# Reading a nanobody interface on a DinB-like protein

The target is a DinB-like domain-containing protein from the FCB group of bacteria. The site is a helical face, where basic side chains flank a patch of alanines and leucines, plus a nearby loop.

Target sequence: MDDPRLREILNLLDPSAGKRLWYGGSTVIGCLRGVTPEQAAWRPAPKRHSIWELTLHLAYWKYAVRRHLEALPQGTFPRSPANWPAVPRPADARLWKADRALLRAEHFGLVKAVRAFDPLRLDEGVLGSGNYLFVDLLFGAVSHDLYHVGQIQVLKRLQQTRRGRAK

Starting nanobody (VHH): QVQLAETGGGLVQPGGARTLSCAASESIYSFIMLGWYRQAPGKPRELVAEIEIDGTTEYGDSLKGRFTISRDNAANTVNLQMNNLAPEDTALYYCNAFRYLNHEAYDYWGQGTQVTVSS

In silico complex, binder last:
């Protein structure tokens, strides 16, 4: 069944290969290209999140949304704590590769769940999420990606300026 | 304890082919990464091929196109197809499985299977 709300949600979550987003922005996966483990671990200030922390935060919420769509229990995400999982210290290339793999797995798992979702249920309430409808949850997931991709891009630029690469 | 068992090694003539197989004692989907490494005498262990849980693959330099990593769900194995083998491919080939859960990271290794390419 074709529903324009699901179609547009999927266009934003999983744009086709070679298809440009209307606004020209990076995808959640694409924004991490070329980020080293040291760049990922860097915090701009003591209480500000790093790219690595944002990566795990994104993976966690993709997991959480997917579990709601599948009507499955929460609480089995493989990193802890919930919401803002801890990152390895010190930075490690193999662990960074593994956490990027986790984000990709959860991202494409969410895309698959959205493709399978019954559009007649979009206006139904989501059990255990207060007053949100499934349509709210899905547009929220899209917005969440864009919000944090913006943060990641700023953090990448701050490290280039801080290290003096482009001067 | 995770157990990894490699099969498929042996003596191969130049230009030949081999498929290595690694059977795991747990579901292969319980590991974030699975792979094959090799070590020739007097040389460091090097990556041959790796497959991530989402299906993304990576290959050692110059091996892509000749070597192909895959998973077999029915057999619960990770397999390495090696084509056009040459004497420089002679090595002990190790299966690797990487688990990363709740800040704990473990590499599990098989005992290795020897591939010898003779002239």

Every complex here is a computed model, and every binding outcome is a prediction rather than a measurement. Numbering runs sequentially along each chain, with no antibody scheme.

In the starting model, binder Y37, E50, N96, F98 and D107 surround target R94. Binder E50, E52 and E58 pair with target K97, and binder E52 and D54 with target R104. Binder I32 covers the nonpolar patch, while CDR3 reaches the loop around target P78. Each mutant is built on, and compared with, the baseline, meaning the best design so far.

## I32D and L101F

After I to D at position 32 and L to F at position 101, predicted affinity is much lower. In the baseline, binder I32 in CDR1 rests on target A98, A101 and L102, and binder L101 in CDR3 touches target P78. The mutant cannot be placed reliably. Burying a carboxylate against nonpolar residues is a plausible cost, though the phenylalanine may contribute.

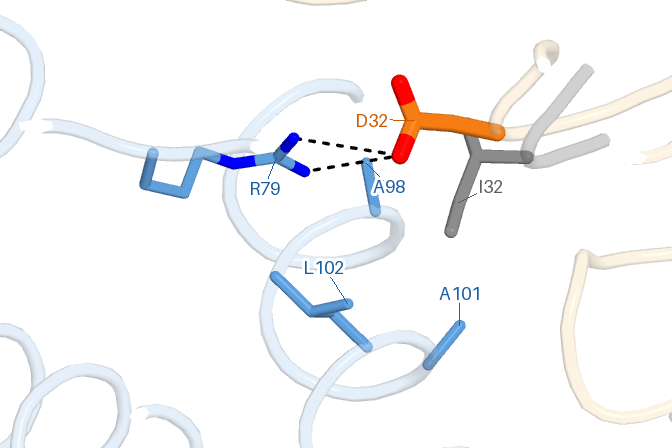
I32D near target A98, A101 and L102, with the old side chain gray, the new one orange and target residues blue. Each close-up shows one of several predicted models, with close polar atoms joined by dashes; the discussion ignores those that don't recur across predictions.

## I32P, E50D and N102D

Together, I to P at position 32, E to D at position 50 and N to D at position 102 are likely very detrimental to binding. No dependable complex emerges. Proline could distort CDR1, and a shorter acid in CDR2 might miss the salt bridges to target R94 and K97. Binder N102 holds target P78 through its backbone, which aspartate could in principle also do.

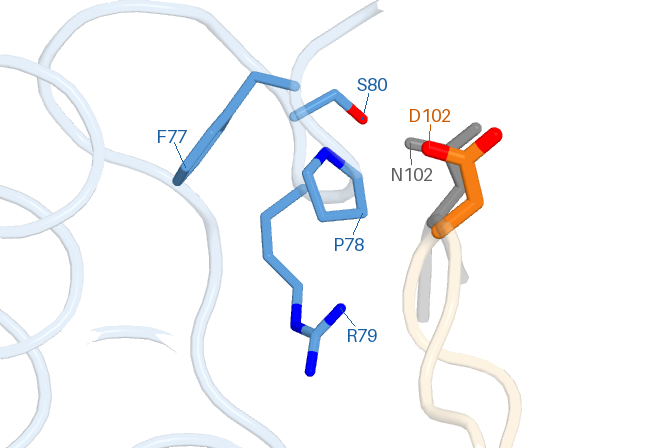
N102D beside target F77, P78, R79 and S80.

## H103E and D107E

Flag on H to E at position 103 with D to E at position 107: a large predicted affinity loss. In the baseline's CDR3, H103 lies against target A86 and D107 forms a salt bridge with target R94. The mutant adds negative charge and lengthens an existing acid, but its placement is too uncertain to show which matters.

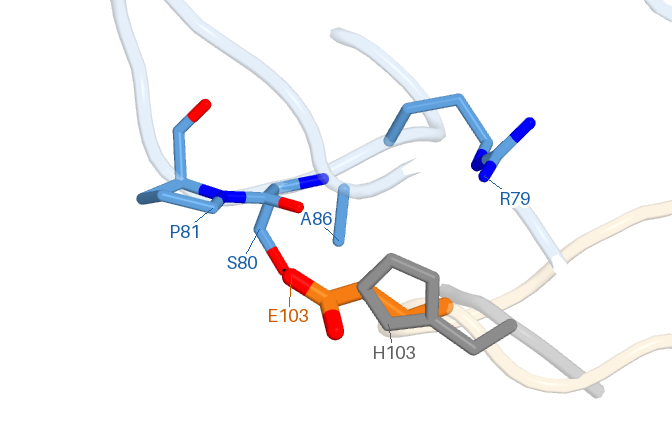
H103E with target R79, S80, P81 and A86.

## D54Y, Y100R and L101A

The complex bearing D to Y at position 54, Y to R at position 100 and L to A at position 101 is likely much tighter than the baseline's. In CDR2, Y54 trades a salt bridge with target R104 for packing against target A105, F108 and G109. In CDR3, R100 turns a hydrogen bond with target D99 into a salt bridge and keeps the backbone bond to target R79, despite their like charges. Binder A101 only grazes the loop.

Added aromatic packing, charge pairing or reduced bulk could each help. All three substitutions carry forward.

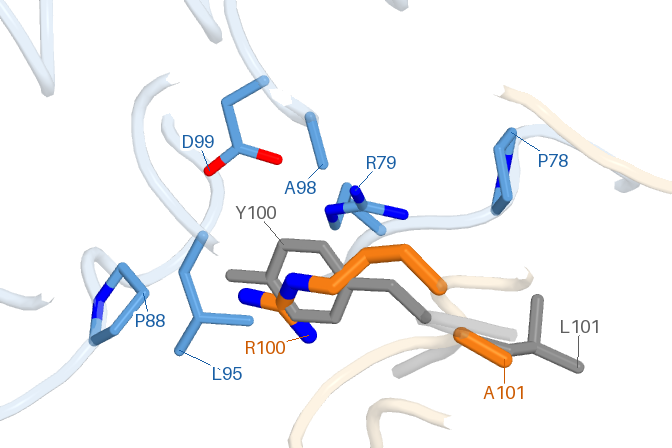
Y100R and L101A near target P78, R79, L95 and D99.

## I32K and T56Y

Combining I to K at position 32 with T to Y at position 56 yields a binder predicted to grip far less firmly. Its position on the target is unresolved. Lysine would bring charge to where isoleucine meets target A101 and L102, and tyrosine might crowd target R104, which the small CDR2 threonine touches.

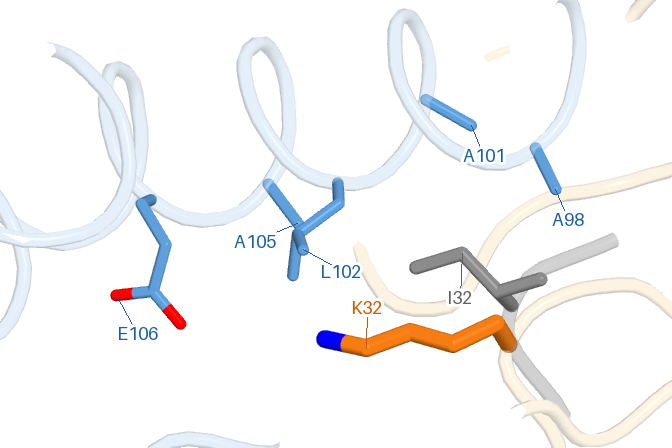
I32K with target A98, A101, L102 and A105.

## Y54T, R100K and D107E

After Y to T at position 54, R to K at position 100 and D to E at position 107, computed affinity is much lower. Binder T54 touches target R104 and A105 but loses F108 and G109. Binder K100 and E107 preserve the salt bridges to target D99 and R94, respectively. With so much retained, the contacts do not explain a drop this large.

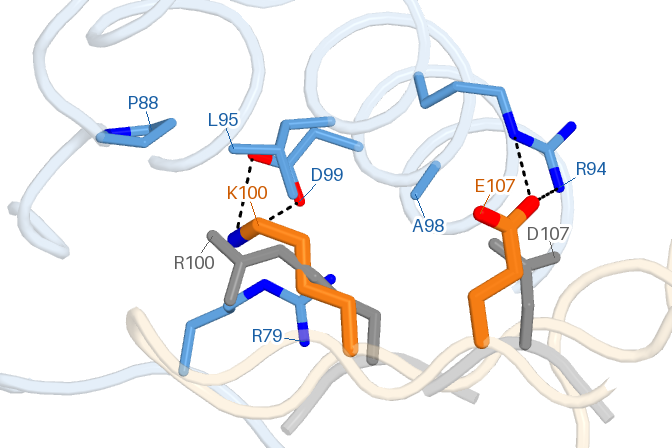
R100K and D107E with target R79, R94 and D99.

## E52R and R100L

The pairing of E to R at position 52 and R to L at position 100 is likely very harmful to binding. It removes the side chains that form salt bridges with target R104 and D99, respectively, and gives no trustworthy pose. An arginine in CDR2 facing target R104 would probably turn attraction into repulsion.

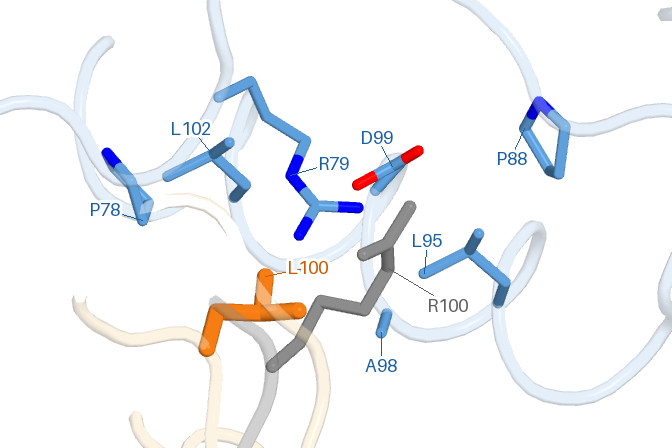
R100L among target R79, L95, A98 and D99.

## E58W and N102Y

Flag on E to W at position 58 with N to Y at position 102: a steep predicted loss of affinity. Baseline E58 pairs with target K97, and baseline N102 hydrogen bonds to target P78 and S80. The mutant finds no convincing placement, perhaps because bulky rings fit poorly at these polar contacts.

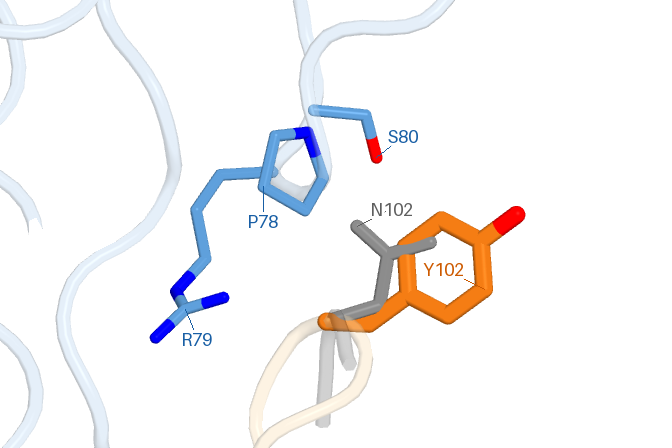
N102Y, with the mutant laid onto the earlier pose, beside target P78, R79 and S80.

## M33F and N102G

With M to F at position 33 and N to G at position 102, the complex is likely much looser. In CDR1, F33 meets target K97, A98 and A101, just as methionine does. Binder G102 keeps the backbone bond to target P78 but loses the bonds to S80.

Elsewhere, binder I32, T56 and N96 let go of target L102, R104 and R94, respectively. The rigid ring or a more flexible CDR3 may be unsettling the wider fit.

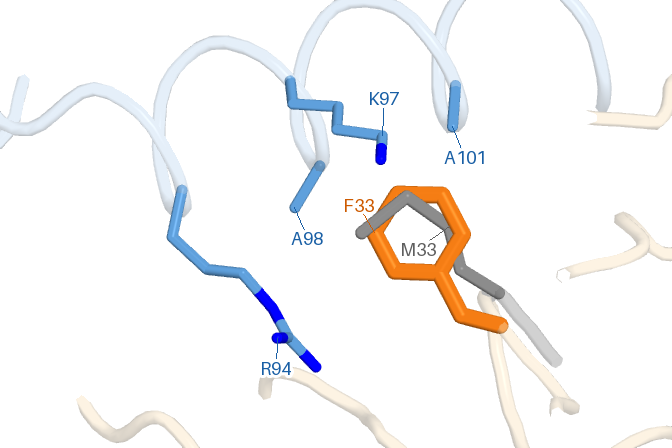
M33F with target R94, K97, A98 and A101.

## I32M, T56A and R100D

Changing I to M at position 32, T to A at position 56 and R to D at position 100 yields a binder expected to hold far less firmly. No reliable pose is available. Aspartate would put an acid beside target D99, a plausible repulsion, while the other substitutions could weaken packing on target A101, L102 and R104.

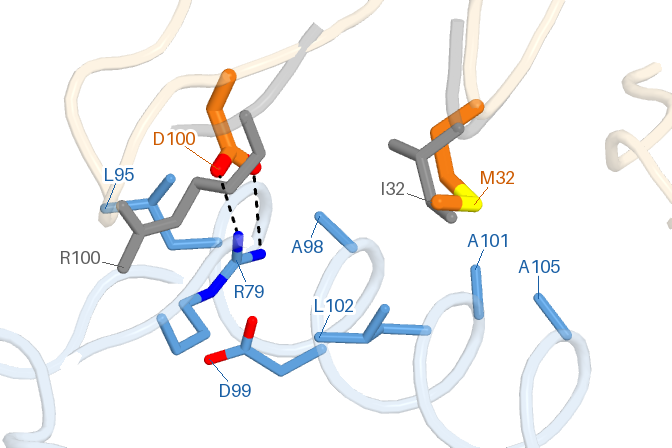
R100D and I32M with target R79, D99, A101 and L102.

## Y54S and R100Y

After Y to S at position 54 and R to Y at position 100, predicted affinity is higher. Binder S54 sits against target R104 and A105, giving up F108 and G109. The restored binder Y100 keeps the backbone bond to target R79 and the packing on R79, L95 and A98. It sheds both the salt bridge to target D99 and the like-charge approach to R79, and binder F98 gains contact with target L95.

Relief of repulsion may outweigh the lost pairing. Evidently, neither a ring at binder position 54 nor a charge at 100 is essential. This mutant becomes the baseline.

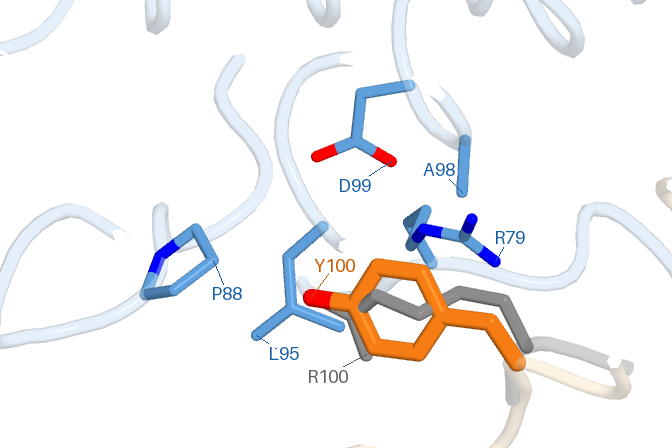
R100Y among target R79, L95, A98 and D99.

## S54R and A101L

Introducing S to R at position 54 and A to L at position 101 is likely strongly detrimental to binding. The baseline residues touch target R104 and A105 and skim the loop, respectively, whereas the mutant has no settled pose. It differs from the starting design only at position 54, so repulsion between the new arginine and target R104 is the leading suspect.

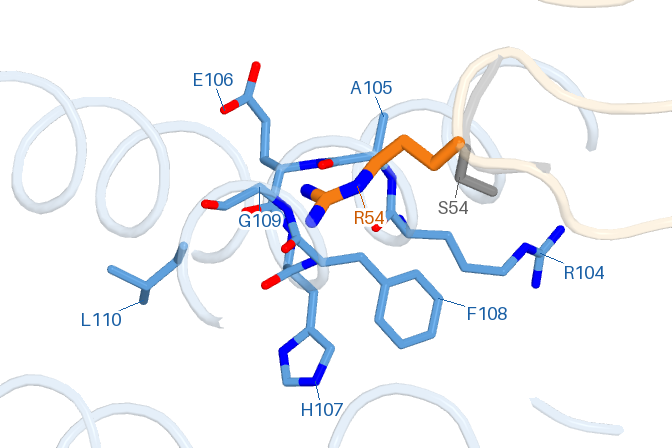
S54R, with the mutant laid onto the earlier pose, near target R104, A105 and F108.

## E50Y, Y100F and A101S

Flag on E to Y at position 50, Y to F at position 100 and A to S at position 101: a large computed affinity loss. Binder Y50 merely leans on target K97, forfeiting the salt bridges to R94 and K97. Binder F100 still packs but loses the backbone bond to target R79, and binder S101 makes no consistent contact. Removing the acid between two basic side chains seems the likeliest cost.

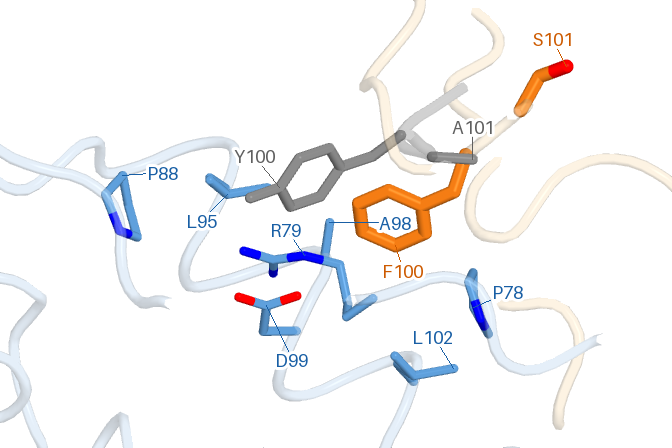
Y100F and A101S near target P78, R79, L95 and A98.

## M33L, E58D and D107E

The complex with M to L at position 33, E to D at position 58 and D to E at position 107 is likely tighter than the baseline's. Binder L33 still covers target K97 and A98, binder D58 adds packing to its salt bridge with target K97, and binder E107 still pairs with target R94. Target A98 gains contact with binder I32 and a backbone hydrogen bond from binder Y100, which leaves target L95.

These substitutions preserve chemistry while adjusting shape and reach, which may seat the helix better. All carry forward. Since E107 also appears in two poorer mutants, it earns no separate credit.

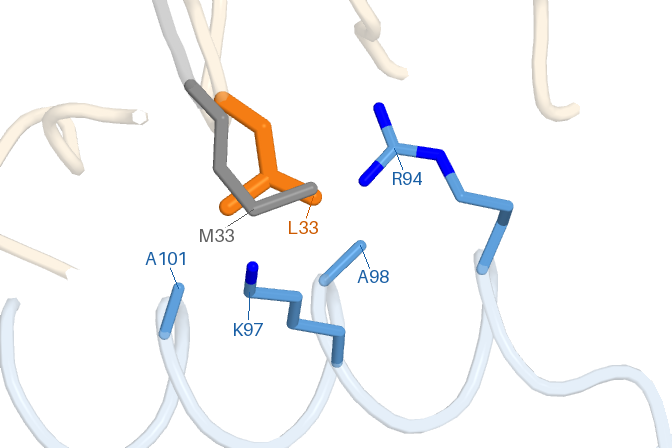
M33L with target R94, K97, A98 and A101.

## E50D, E52D and Y100R

Substituting E to D at position 50, E to D at position 52 and Y to R at position 100 yields a binder predicted to grip less firmly. Binder D50 keeps target K97 but loses R94, and binder D52 hardly reaches its former partner, target R104. The pose shifts, leaving binder R100 paired with target E106 and close to the like-charged target R66. The shorter acids may lack the reach to hold the original arrangement.

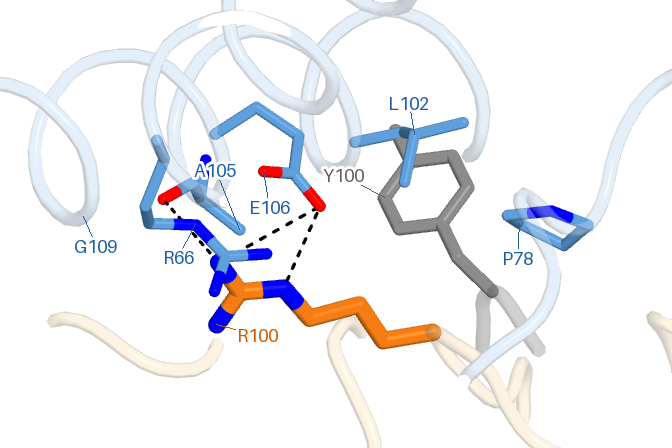
Y100R, with the old binder laid onto the new pose, near target R66, A105 and E106.

## L33V, F98W and Y100F

After L to V at position 33, F to W at position 98 and Y to F at position 100, modelled affinity is much lower. Binder V33 falls short of target K97 and A98, while W98 in CDR3 retains target R94 but loses L95 and A98. Binder F100, lacking the hydroxyl, no longer hydrogen bonds to target A98 and D99. Binder Y37 and E50 also lose their polar links to target R94, suggesting that these size changes disturb the surrounding network.

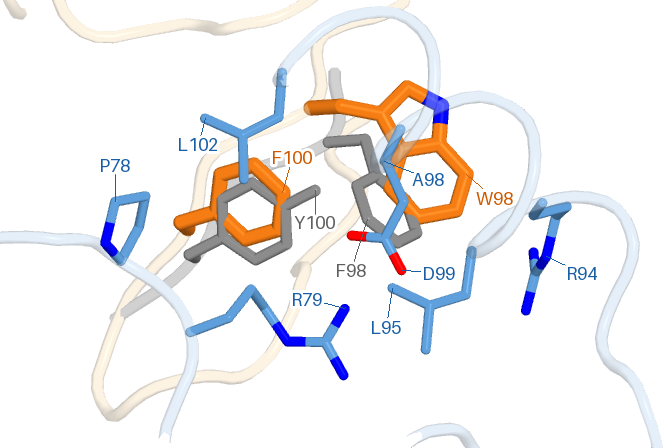
Y100F and F98W with target R94, L95, A98 and D99.

## I32S and E52Y

Together, I to S at position 32 and E to Y at position 52 are likely very damaging to binding. The mutant's placement is uncertain. Serine offers little to cover target A98, A101 and L102, and tyrosine cannot replace the salt bridge to target R104, so either could be responsible.

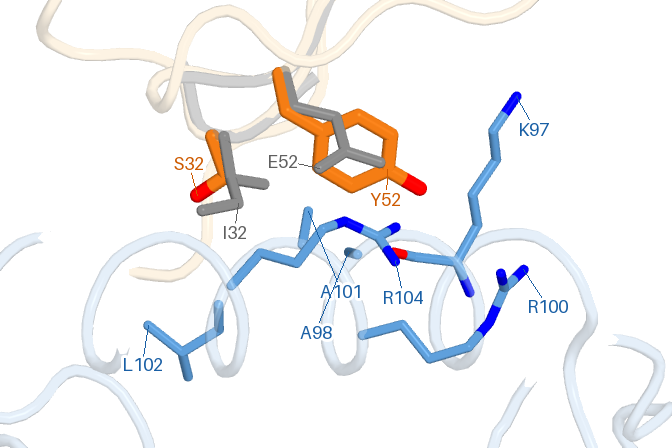
E52Y and I32S, with the mutant laid onto the earlier pose, near target A98, A101, L102 and R104.

## I53L and D58K

Flag on I to L at position 53 with D to K at position 58: a predicted affinity loss. In CDR2, L53 packs against target A105, which isoleucine only brushes. However, binder K58 loses the salt bridge to target K97 and finds no steady partner, and binder Y37 loses its bond to target R94. The charge reversal probably outweighs the added packing.

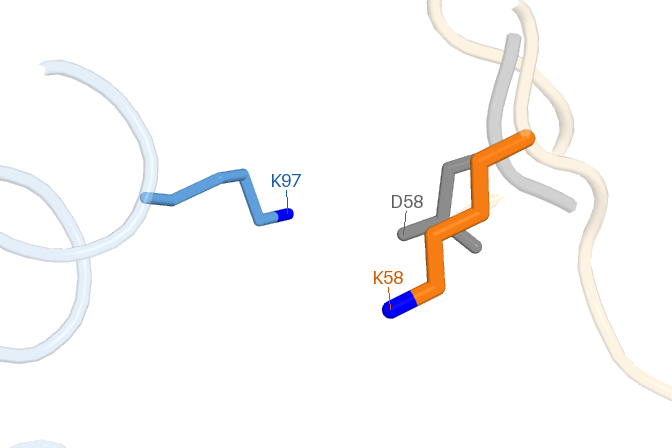
D58K beside target K97.

## The resulting design and what the target wants

The best design overall is the mutant that introduces L33, D58 and E107, retaining S54 and A101 from earlier baselines. It is predicted to bind much better than the starting nanobody.

Final sequence: QVQLAETGGGLVQPGGARTLSCAASESIYSFILLGWYRQAPGKPRELVAEIEISGTTDYGDSLKGRFTISRDNAANTVNLQMNNLAPEDTALYYCNAFRYANHEAYEYWGQGTQVTVSS

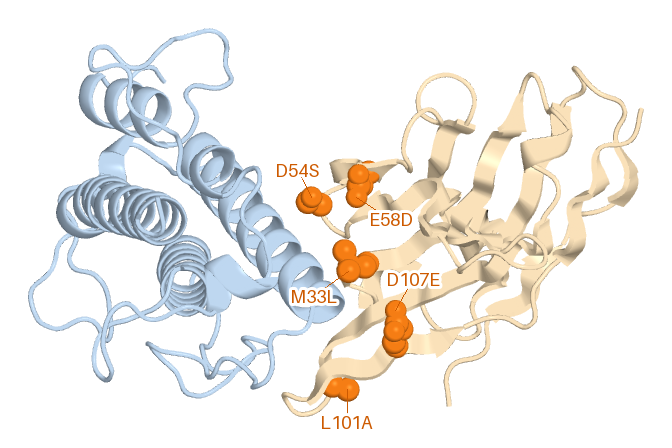
The whole final complex, with the target pale blue, the binder pale orange and side chains that differ from the start as orange spheres.

The predictions favor acids facing the target's basic helix: binder E50 and E107 for target R94, binder E50 and D58 for target K97, and binder E52 for target R104. Binder Y37 and N96 add hydrogen bonds to target R94. Glutamate's length appears useful at binder positions 50 and 52, whereas either acid can make the bridge at 58 and 107.

Over the nonpolar patch, they favor aliphatic binder I32 and L33 alongside aromatic F98. Binder Y100 combines packing with hydrogen bonds to target A98 and D99. Small residues suit binder positions 54 and 101, and binder H103 holds the loop at target P78 and S80 in the final model.

They disfavor charged or polar residues at binder position 32, positive charge at 52, 54 or 58, and aromatic rings in place of the acids at 50, 52 and 58. Because every mutant combines substitutions, these preferences remain inferences from the overall pattern.